# Recognition of a charged loop on a SUMO-family protein by an antibody Fv

An arginine beside an aspartate, on an exposed loop, gives this site its character: two opposite charges within reach of one binder. The target is a small ubiquitin-related modifier from the *Closterium peracerosum-strigosum-littorale* complex. The binder is an antibody Fv with a heavy chain (HC) and a light chain (LC), each numbered sequentially. No change in binding here is measured; each one, like every structure, is a computed prediction.

Target sequence: MAEGKQAKVEAITLKVVAQDGTEVSFKVKPKTKFSKLFQAYSDRKGFKLDTMRFLYHGDRVLGDNTPAELGIEDNDHIEVMVEQLGGGRHSQQQYLVR

Starting binder sequence: VH: EVQLVESGGGVVQPGGSLRLSCVASGFTDIRNGANWVRQAPGKGLEWVAFVNHKGNVKYYAESVRGRFTISRDDSKNTVFLQMDSLRPEDTAIYYCAKKDYQKIRGLILEEGDHWGQGTLVTVSS VL: QSALTQPASVSGSPGQSITISCTGTSSDDYSIEYVSWYRQHPGEAPKAIIFDNSYRASGISNRFSGSKFGNTASLTISGLQAEDEADYYCAAEAAKMKRLFGGGTKVTVL

Predicted structure:
């Protein structure tokens, strides 16, 4: 399966999961900068870019990163922490039991 | 409690090799990236290398690229740094650093890096 | 030469507040977006005190606060105490997972 030196540009499906559990799926090419995905997510959900942080397995995803740089594969997910949704905690880890 | 323990440091001649290990324990989820950072005697901190959660993405400081190899073995909760073609300027305490990342009942718990106590590498003739 | 500029030293008397600056250079491709601060007591490993510009790491006193404006981050230590005497490093995330460290600031409590 090593054929294809002149690679087809293959889009991958990347799921963006917010802290409230909602998911939005995007088709992106592996070399597309994440700033494009972040803007698309901002436009769809109405959140301002500067109120969102994107994480891939706990590592921050910067706008200048690409899926290829981070080793992201088809059907991987990225978590987004959105100030307007709450629920996320920095330092002093706590949770409430209902 | 979260703990990182580095080992494998020692004294080696220029041109020699060493393999460092960083064993993680007490982490809720070890599936995130890890870094090596070094500190030469009397100097500041210098980032050395990064490996992602799967081990398939690796980045290096220019000063070590081509000589050092970072890797991980999650079955042993261990991150490695293979150091080849060592030079006197590689003399330093080598630290590993990584976050504990967890999601509990819909909450994302974020925190700063945890660091080990370091292992000393001395490259001298 | 560090990509992040910190003063070499800062001093203060017990009970005072001090501020350590961390400024990114504009001479390369890096932009600083998320700044962390580390404290290192003599003979010890660095310990995280601030991450994501302003969030305190677990177990860190509220006497420590961080902020970022433009290309300059600041660490403020209020109510200065003897145990605050240490070296302090800022760090920033850069593209391609690089981490940039400042040169370090020695804090002396007079």
């Amino acid at each position: 399966m090593a054929e294809g030196k002149q690679a087809k540009v293959e889009a991958i499906t990347l799921k963006v999961v917010a802290q409230d559990g909602t998911e939005v799926s995007f088709k992106v090419k592996p070399k597309t900068k994440f700033s494009k995905l972040f803007q698309a997510y901002s436009d769809r959900k109405g959140f301002k870019l500067d109120t969102m942080r994107f994480l891939y397995h706990g590592d921050r995803v910067l706008g200048d990163n690409t899926p290829a740089e981070l080793g992201i594969e088809d059907n991987d997910h990225i978590e987004v922490m959105v100030e307007q949704l709450g629920g996320g905690r920095h330092s002093q880890q706590q949770y409430l039991v209902r | 409690e979260v703990q990182l323990v580095e080992s494998g440091g020692g004294v080696v001649q220029p041109g020699g090799s060493l393999r460092l290990s960083c064993v993680a324990s007490g982490f809720t989820d070890i599936r995130n990236g890890a870094n090596w950072v070094r500190q030469a005697p009397g100097k500041g901190l210098e980032w050395v290398a990064f490996v992602n959660h799967k081990g398939n993405v690796k980045y290096y400081a220019e000063s070590v690229r081509g000589r050092f190899t970072i890797s991980r073995d999650d079955s042993k909760n261990t991150v490695f740094l293979q150091m080849d073609s060592l030079r006197p300027e590689d003399t330093a305490i080598y630290y590993c650093a990584k976050k504990d990342y967890q999601k509990i009942r819909g909450l994302i718990l974020e925190e700063g890096d945890h660091w080990g106590q370091g292992t000393l590498v001395t490259v001298s003739s | 030469q560090s990509a992040l500029t910190q003063p070499a030293s800062v001093s203060g008397s017990p009970g005072q507040s001090i501020t350590i600056s961390c400024t990114g250079t504009s001479s390369d491709d890096y932009s600083i977006e998320y700044v962390s601060w580390y404290r290192q007591h003599p003979g010890e490993a660095p310990k995280a005190i601030i991450f994501d510009n302003s969030y305190r790491a677990s177990g860190i006193s509220n006497r420590f606060s961080g902020s970022k404006f433009g290309n300059t981050a600041s660490l403020t230590i209020s109510g200065l105490q003897a145990e605050d005497e240490a070296d302090y490093y800022c760090a920033a995330e850069a593209a391609k997972m690089k981490r940039l460290f400042g040169g370090g600031t020695k804090v002396t409590v007079l």

The charged pair is target Asp59 and Arg60. Nearby lie Tyr56 and His57, the Glu69-Leu70 helix end, acidic Glu73 and Asp76, and a strand edge with Glu79 and Met81. In the starting model, HC CDR2 spans His57 to Asp76, HC CDR3 lies along the strands, and the LC covers Arg60 and Leu62. Each design below edits the template, meaning the best design so far.

## The strand edge, Asp59 and the acidic rim

Design 1 edits HC Ile108 to Thr in CDR3 and LC Tyr55 to Lys in CDR2. It is expected to be a stronger binder and becomes the template. Ile108 rests on target Met81; Thr108 keeps that contact and adds a backbone hydrogen bond to Gln19. LC Tyr55 contacts His90, whereas Lys55 sits near Arg53, a like charge that offers no obvious benefit. The smaller, more polar threonine may suit the strand edge, but the two edits are not separated.

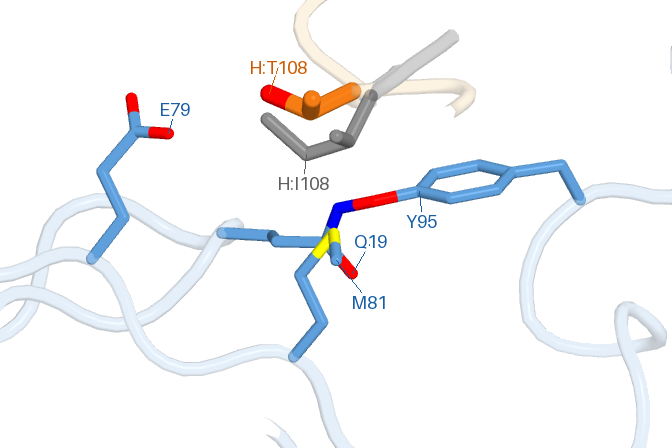
HC Ile108 to Thr near target Gln19, Glu79, Met81 and Tyr95, with the old side chain in gray, the new one in orange and the target's residues in blue. In every panel, a dashed line is a polar contact in that particular model; a bond that most other predictions lack is treated as absent in the text.

Design 2 edits HC Asp29 to Leu and Gly33 to Ser in CDR1, and HC Leu109 to Glu in CDR3. Predicted affinity increases by a large margin, and all three edits are carried forward. Gly33 only grazes His57 and Asp59; Ser33 hydrogen-bonds to Asp59. Residue 29 has no steady target contact either way. Leu109 leaves Tyr95, and Glu109 comes lightly against Arg53 and Met81. The serine hydroxyl plausibly gives Asp59 a polar partner, but the whole pose shifts, so credit stays shared.

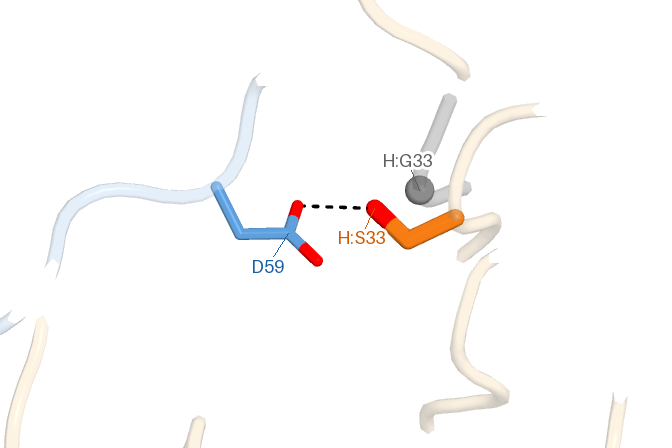
HC Gly33 to Ser beside target Asp59.

Design 3 makes three edits in HC CDR3: Tyr101 to Thr, Leu107 to His and Thr108 to Leu. Predicted affinity is essentially unchanged, and the template stays. Thr101 loses most of tyrosine's contact with Gly58, including a hydrogen bond to its backbone. His107 keeps leucine's contacts with Ala18, Gln19, Glu79 and Met81 and adds a hydrogen bond to the Val80 backbone. Leu108 retains the backbone hydrogen bond to Glu79 but not the side-chain one. These gains and losses may simply offset each other.

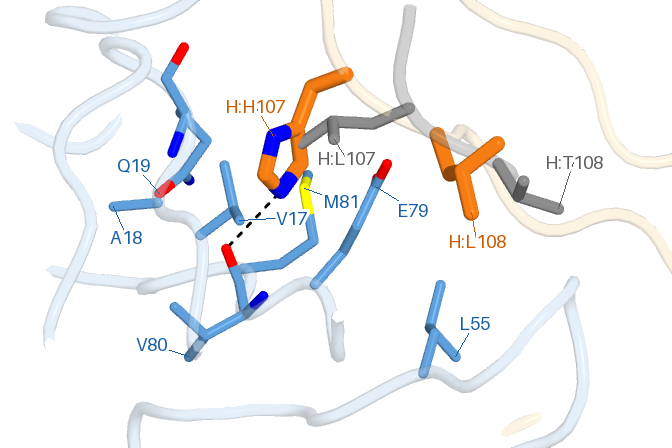
HC Leu107 to His and Thr108 to Leu near target Val17, Ala18, Gln19, Leu55, Glu79, Val80 and Met81.

Design 4 edits HC Lys54 to Arg in CDR2 and HC Leu107 to Arg in CDR3. The pair is predicted to be tolerated, with no clear change, and is not carried forward. Lys54 forms a salt bridge with Glu73; Arg54 reaches both Glu73 and Asp76 and hydrogen-bonds to Tyr56 and the Gly71 backbone. Arg107, however, abandons leucine's contacts along the strands. A richer set of charged contacts at 54 may be paying for that loss.

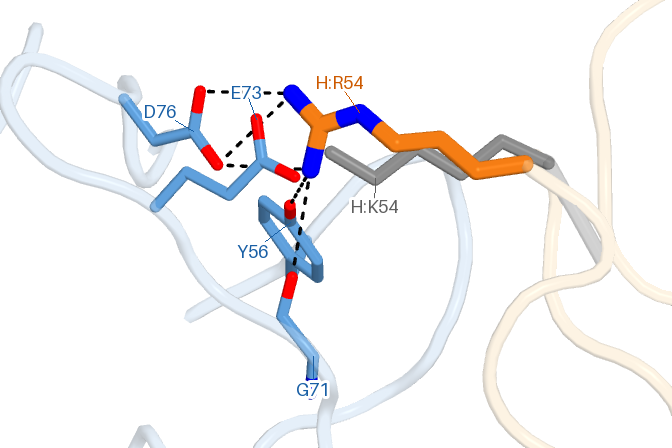
HC Lys54 to Arg near target Tyr56, Gly71, Glu73 and Asp76.

## The Arg60-Leu62 surface and the Tyr56-His57 patch

Design 5 edits HC Asn52 to Gln in CDR2 and LC Tyr34 to Gln in CDR1. It is predicted to weaken binding severely, so the template stays. Asn52 lightly meets Leu70, while Tyr34 covers Arg60 and Leu62. The edited model gives no reliable placement, so the new contacts are unknown. Glutamine lacks tyrosine's aromatic ring, which may leave Arg60 and Leu62 less well covered.

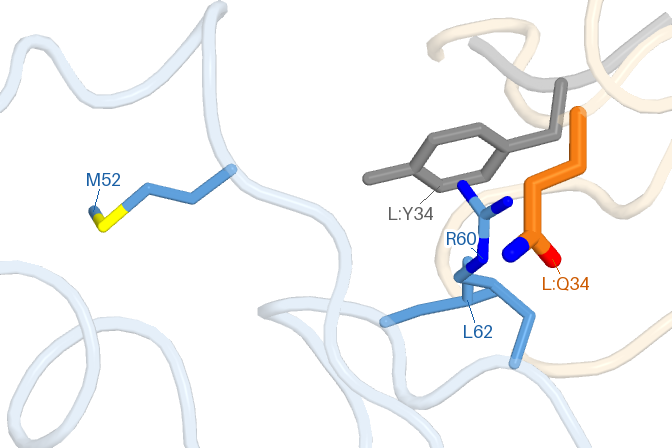
LC Tyr34 to Gln near target Met52, Arg60 and Leu62, with the variant laid onto the earlier design's pose.

Design 6 edits HC Ser33 to Tyr in CDR1, and HC His53 to Phe and Asn56 to Arg in CDR2. The combination is predicted to be highly damaging and is dropped. In the template, Ser33 hydrogen-bonds to Asp59, His53 lies against Tyr56 and His57, and Asn56 lightly meets Gly71. The new arrangement cannot be read with confidence. All three replacements are larger, so crowding is one possible reason.

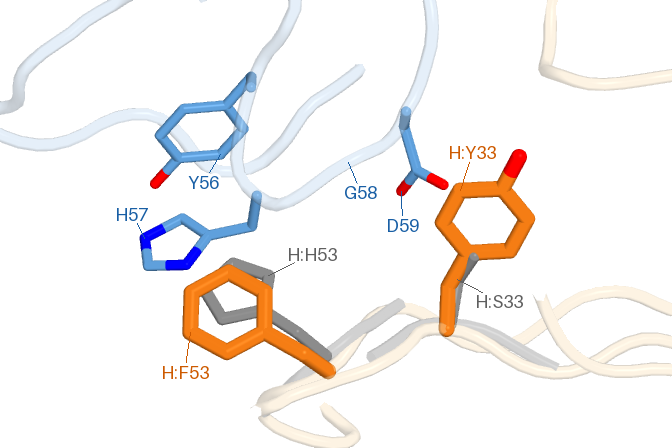
HC His53 to Phe and Ser33 to Tyr near target Tyr56, His57, Gly58 and Asp59, with the variant laid onto the earlier design's pose.

Design 7 edits HC His53 to Ile in CDR2 and HC Gly106 to Phe in CDR3. It is expected to be a much weaker binder, and the template is kept. Ile53 holds on to His57 but loses Tyr56. Phe106 finds new contacts with Asp20 and Gly21, while Thr108 loses its side-chain hydrogen bond to Glu79. Isoleucine lacks histidine's polar ring, which may matter beside Tyr56 and His57.

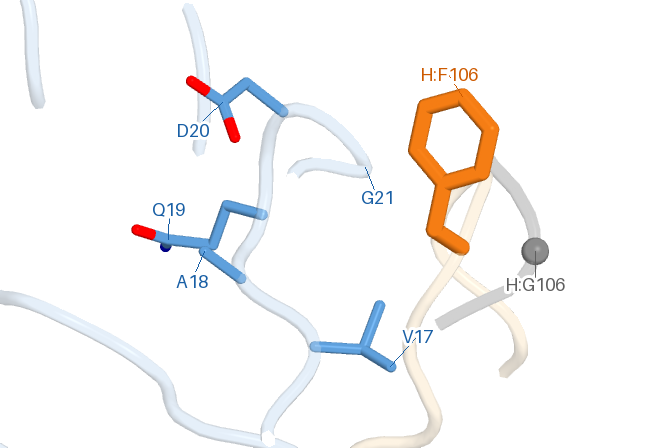
HC Gly106 to Phe near target Val17, Ala18, Gln19, Asp20 and Gly21.

Design 8 edits HC Thr108 to Tyr in CDR3 and LC Tyr34 to Trp in CDR1. Predicted affinity decreases, and neither edit is kept. Thr108 makes two hydrogen bonds to Glu79, one through its backbone and one through its side chain; Tyr108 touches Glu79 but makes neither. Trp34 spreads over Arg53 and Arg60 and gives up Leu62. The bulk of tyrosine at 108 may prevent the close approach that threonine allows.

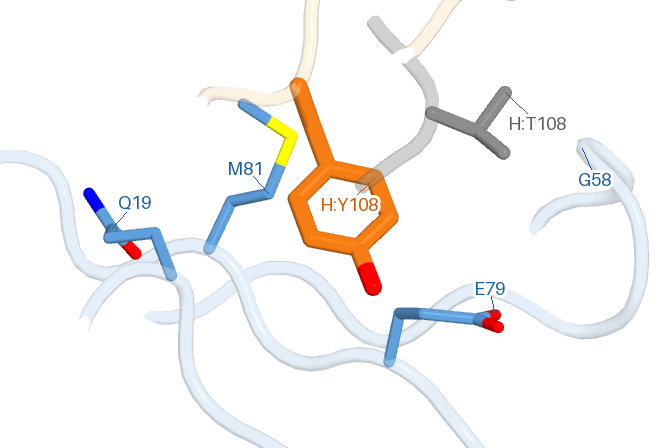
HC Thr108 to Tyr near target Gln19, Gly58, Glu79 and Met81.

Design 9 edits HC Ser33 to Arg and LC Tyr34 to Leu, both in CDR1 loops. It is predicted to weaken binding, and the template stands. Arg33 forms a salt bridge with Asp59, and Leu34 still covers Arg60 and Leu62. HC Lys54 even gains contacts with Tyr56 and Asp76, although Thr108 loses its side-chain hydrogen bond to Glu79. The contacts do not readily explain the decline; an added opposite charge is evidently not sufficient here.

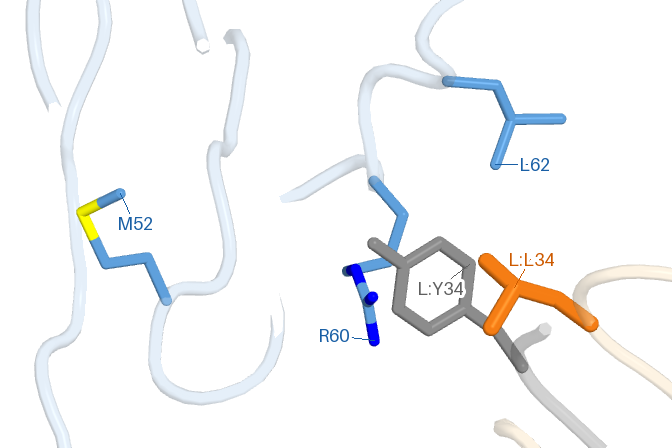
LC Tyr34 to Leu near target Met52, Arg60 and Leu62.

## The Leu70 end of the helix

Design 10 edits HC Val57 to Ala in CDR2 and LC Met97 to Arg in CDR3. The pair is predicted to be advantageous and enters the template. Ala57 still meets Leu70. Arg97 also keeps Leu70, trading methionine's contact with Asp59 for a hydrogen bond to the Arg60 backbone. Nearby, HC Asn52 and Asn56 gain hydrogen bonds to the backbones of Leu70 and Gly71. The smaller alanine may leave room for these polar contacts, though the LC edit could contribute equally.

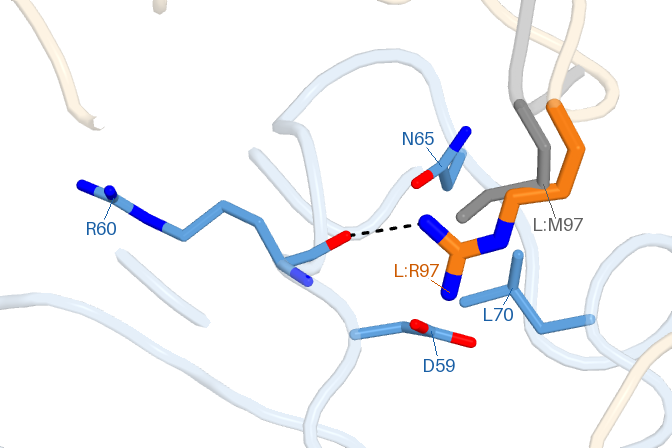
LC Met97 to Arg near target Asp59, Arg60, Asn65 and Leu70.

Design 11 edits HC Phe50 to Arg in CDR2, HC Thr108 to Gln in CDR3 and LC Tyr34 to Trp in CDR1. Predicted affinity decreases, leaving the template in place. Phe50 has only a slight contact with Asp59, and Arg50 has none that lasts. Gln108 loses both threonine hydrogen bonds to Glu79 and merely brushes Leu55. Trp34 again exchanges Leu62 for Arg53. LC Arg97 gains a salt bridge with Asp59, but the lost polar contacts at Glu79 may outweigh it.

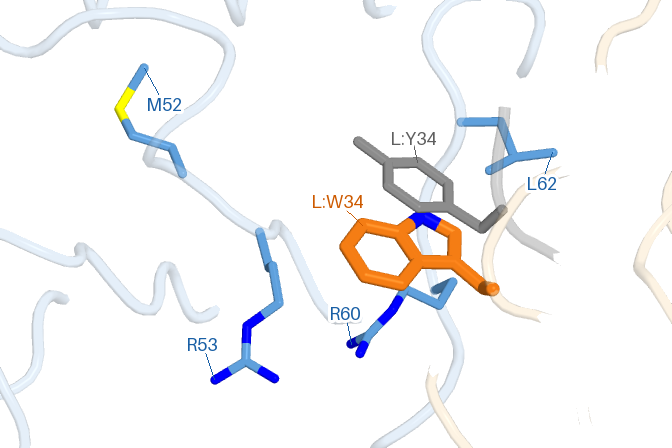
LC Tyr34 to Trp near target Met52, Arg53, Arg60 and Leu62.

Design 12 edits HC Ala57 to Ile in CDR2, LC Glu33 to Leu in CDR1 and LC Arg97 to Thr in CDR3. It is expected to be a far weaker binder, and all three edits are discarded. Ile57 touches both Leu70 and Gly71, yet the hydrogen bonds from HC Asn52 and Asn56 disappear. Thr97 only skims Leu70 and loses the link to the Arg60 backbone. Leu33 has no steady contact. Extra bulk at 57 may disturb its polar neighbors.

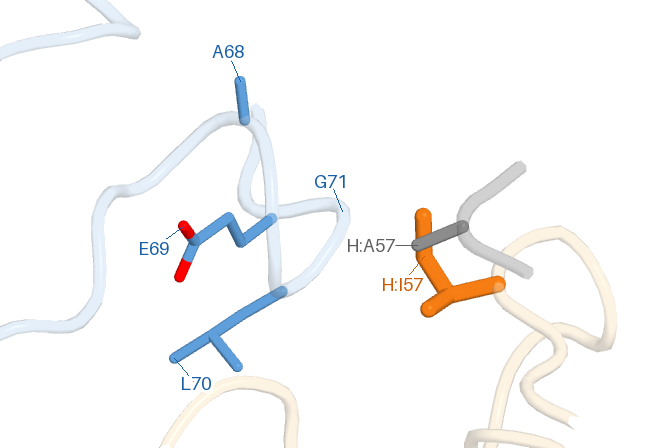
HC Ala57 to Ile near target Ala68, Glu69, Leu70 and Gly71.

Design 13 edits HC Asn32 to Tyr in CDR1 and HC Lys54 to Arg in CDR2. It is predicted to weaken binding, so the template is unchanged. Neither Asn32 nor Tyr32 has a steady target contact. Arg54 keeps lysine's salt bridges with Glu73 and Asp76 and adds hydrogen bonds to Tyr56 and the Gly71 backbone. On contacts alone this looks like an improvement, so the decline remains unexplained.

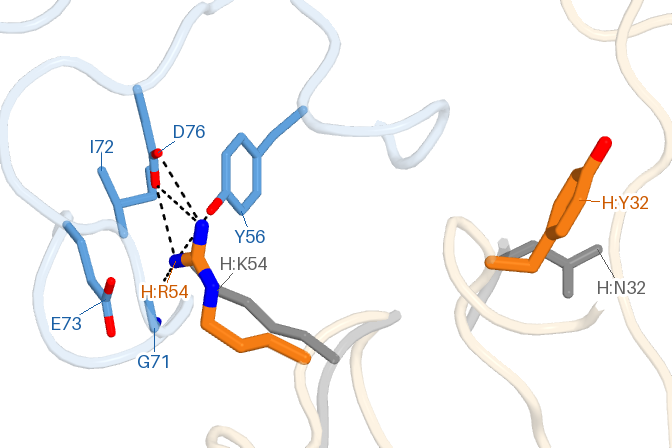
HC Lys54 to Arg and Asn32 to Tyr near target Tyr56, Gly71, Ile72, Glu73 and Asp76.

Design 14 edits HC His53 to Ile and Ala57 to Leu, both in CDR2. The pair is predicted to be severely damaging and is not adopted. His53 contacts Tyr56 and His57 and hydrogen-bonds to His57; Ala57 rests on Leu70. The edited complex has no trustworthy pose from which to read replacements. Isoleucine cannot supply histidine's side-chain hydrogen bond, which may be part of the cost.

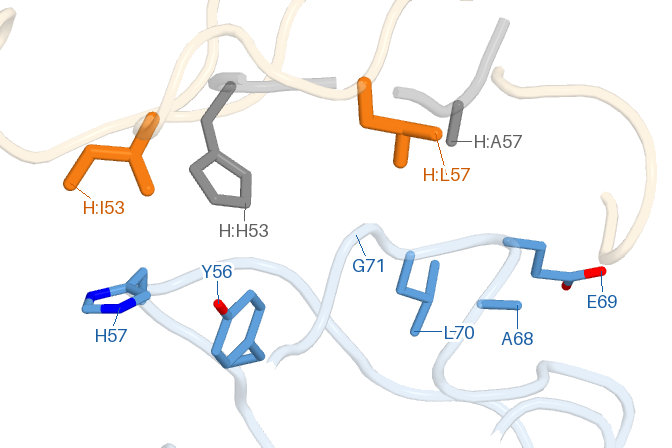
HC Ala57 to Leu and His53 to Ile near target Tyr56, His57, Ala68, Glu69, Leu70 and Gly71.

## Gly58, Leu62 and the flanking loops

Design 15 edits HC Ser33 to Lys in CDR1, and HC Tyr101 to His and Leu107 to Met in CDR3. Predicted affinity decreases greatly, and the template remains. Lys33 forms a salt bridge with Asp59, and Met107 touches more of the strand surface than leucine does. His101 stays against Gly58 but loses the hydrogen bond to its backbone. Two LC contacts, from Lys96 to Glu69 and from Arg97 to Arg60, also vanish. Those lost polar contacts may outweigh the new charge pair.

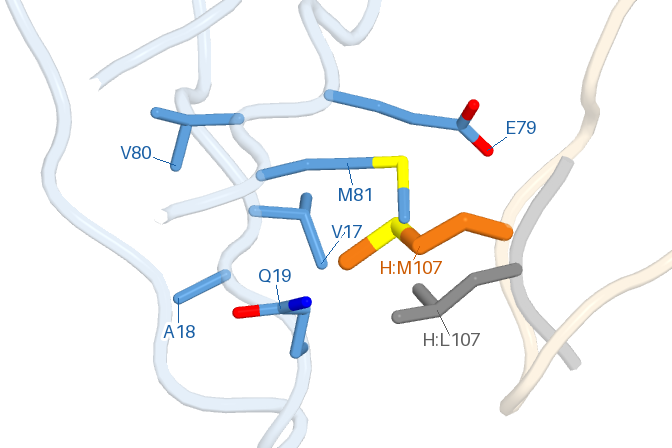
HC Leu107 to Met near target Val17, Ala18, Gln19, Glu79, Val80 and Met81.

Design 16 edits HC Tyr101 to Arg and Lys103 to Glu in CDR3, and LC Tyr34 to Asn in CDR1. It is predicted to be strongly damaging, and nothing is carried forward. Arg101 moves its contacts from Gly58 to His57, while HC His53 loses its hydrogen bond there. Residue 103 is idle before and after. Asn34 keeps Arg60 but not Leu62, consistent with a side chain too small to cover both.

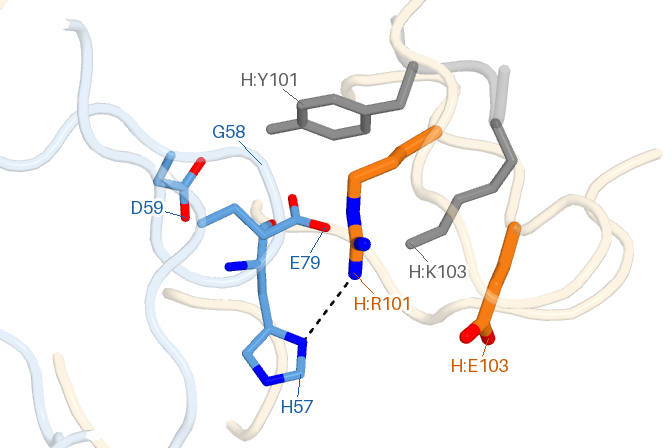
HC Tyr101 to Arg and Lys103 to Glu near target His57, Gly58, Asp59 and Glu79.

Design 17 edits LC Glu93 to Val and Ala95 to Asn, both in CDR3. It is expected to be a much weaker binder, and the template holds. Glu93 lies against Leu62, which Val93 hardly reaches. Asn95 gains contact with Asp64, but LC Lys96 loses its backbone hydrogen bond to Glu69 and HC Tyr101 loses its bond to the Gly58 backbone. The larger asparagine may disturb the loop around it.

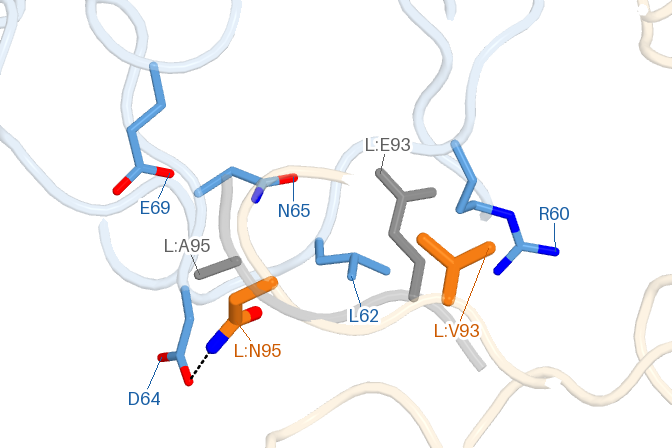
LC Ala95 to Asn and Glu93 to Val near target Arg60, Leu62, Asp64, Asn65 and Glu69.

Design 18 edits LC Tyr34 to Thr in CDR1 and LC Ala94 to Glu in CDR3. Predicted affinity decreases, and the template is retained. Tyr34 covers Arg60 and Leu62 and hydrogen-bonds to Arg60; Thr34 only grazes the arginine. Ala94 has a faint contact with Leu62 that Glu94 lacks. Threonine is probably too small to replace the tyrosine ring.

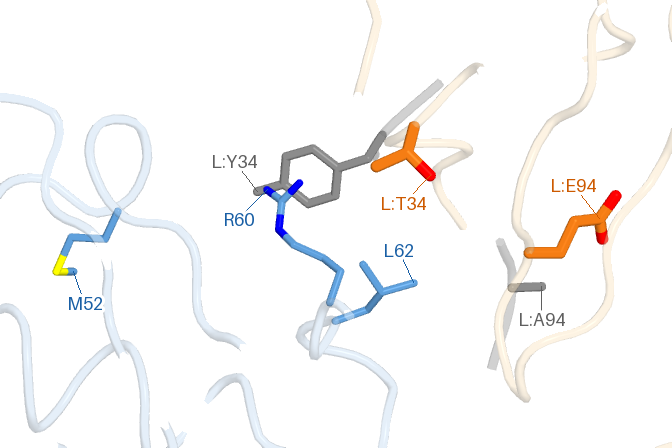
LC Tyr34 to Thr and Ala94 to Glu near target Met52, Arg60 and Leu62.

## The final design

The best design overall is the template set by design 10. It combines HC Asp29 to Leu, Gly33 to Ser, Val57 to Ala, Ile108 to Thr and Leu109 to Glu with LC Tyr55 to Lys and Met97 to Arg. It is predicted to bind far more strongly than the starting design, with moderate confidence in the modelled interface.

Final binder sequence: VH: EVQLVESGGGVVQPGGSLRLSCVASGFTLIRNSANWVRQAPGKGLEWVAFVNHKGNAKYYAESVRGRFTISRDDSKNTVFLQMDSLRPEDTAIYYCAKKDYQKIRGLTEEEGDHWGQGTLVTVSS VL: QSALTQPASVSGSPGQSITISCTGTSSDDYSIEYVSWYRQHPGEAPKAIIFDNSKRASGISNRFSGSKFGNTASLTISGLQAEDEADYYCAAEAAKRKRLFGGGTKVTVL

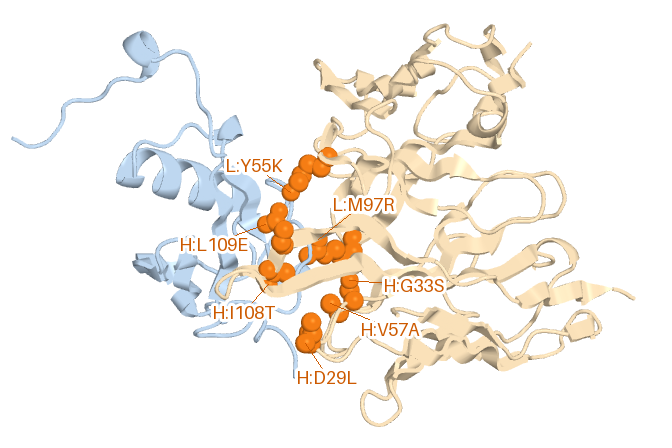
The whole final complex, with the target in pale blue, the binder in pale orange and the side chains that differ from the start as orange spheres.

## What this target wants from a binder

Every design combines edits, so these lessons describe what the predictions favor, not proven effects of single residues.

At Arg60 and Leu62, they favor tyrosine at LC 34. Gln, Trp, Leu, Asn and Thr all appear in designs predicted to be weaker, so neither a ring alone nor greasy bulk alone seems an adequate substitute. At Asp59, a small hydroxyl side chain at HC 33 fares best. Tyr, Arg and Lys all accompany predicted losses, even where a salt bridge forms.

Against Tyr56 and His57, histidine at HC 53 is favored; both Phe and Ile coincide with large predicted declines. Beside Leu70, HC 57 favors alanine, while Ile and Leu appear in designs predicted to be much weaker. Arginine at LC 97 joins Leu70 to the Arg60 backbone and belongs to a favorable pair.

Along the strand edge, threonine at HC 108 suits Glu79 through polar contacts. Leu is tolerated in one combination, but Tyr and Gln accompany decreases in predicted affinity. HC 107 looks more permissive: His and Arg each appear in a neutral design, though Met appears in a poor one. At HC 101, Tyr makes useful contact with Gly58 and Thr appears in a neutral design, while His and Arg coincide with large predicted losses.

The acidic rim of Glu73 and Asp76 calls for a positive charge at HC 54. Lysine is sufficient; arginine makes more contacts without a predicted gain.

The predictions therefore advise against bulk at HC 33 and 57, replacement of HC His53 or LC Tyr34, and judging an edit by its new contacts alone. Several designs gain salt bridges or surface contact and are still predicted to bind less well.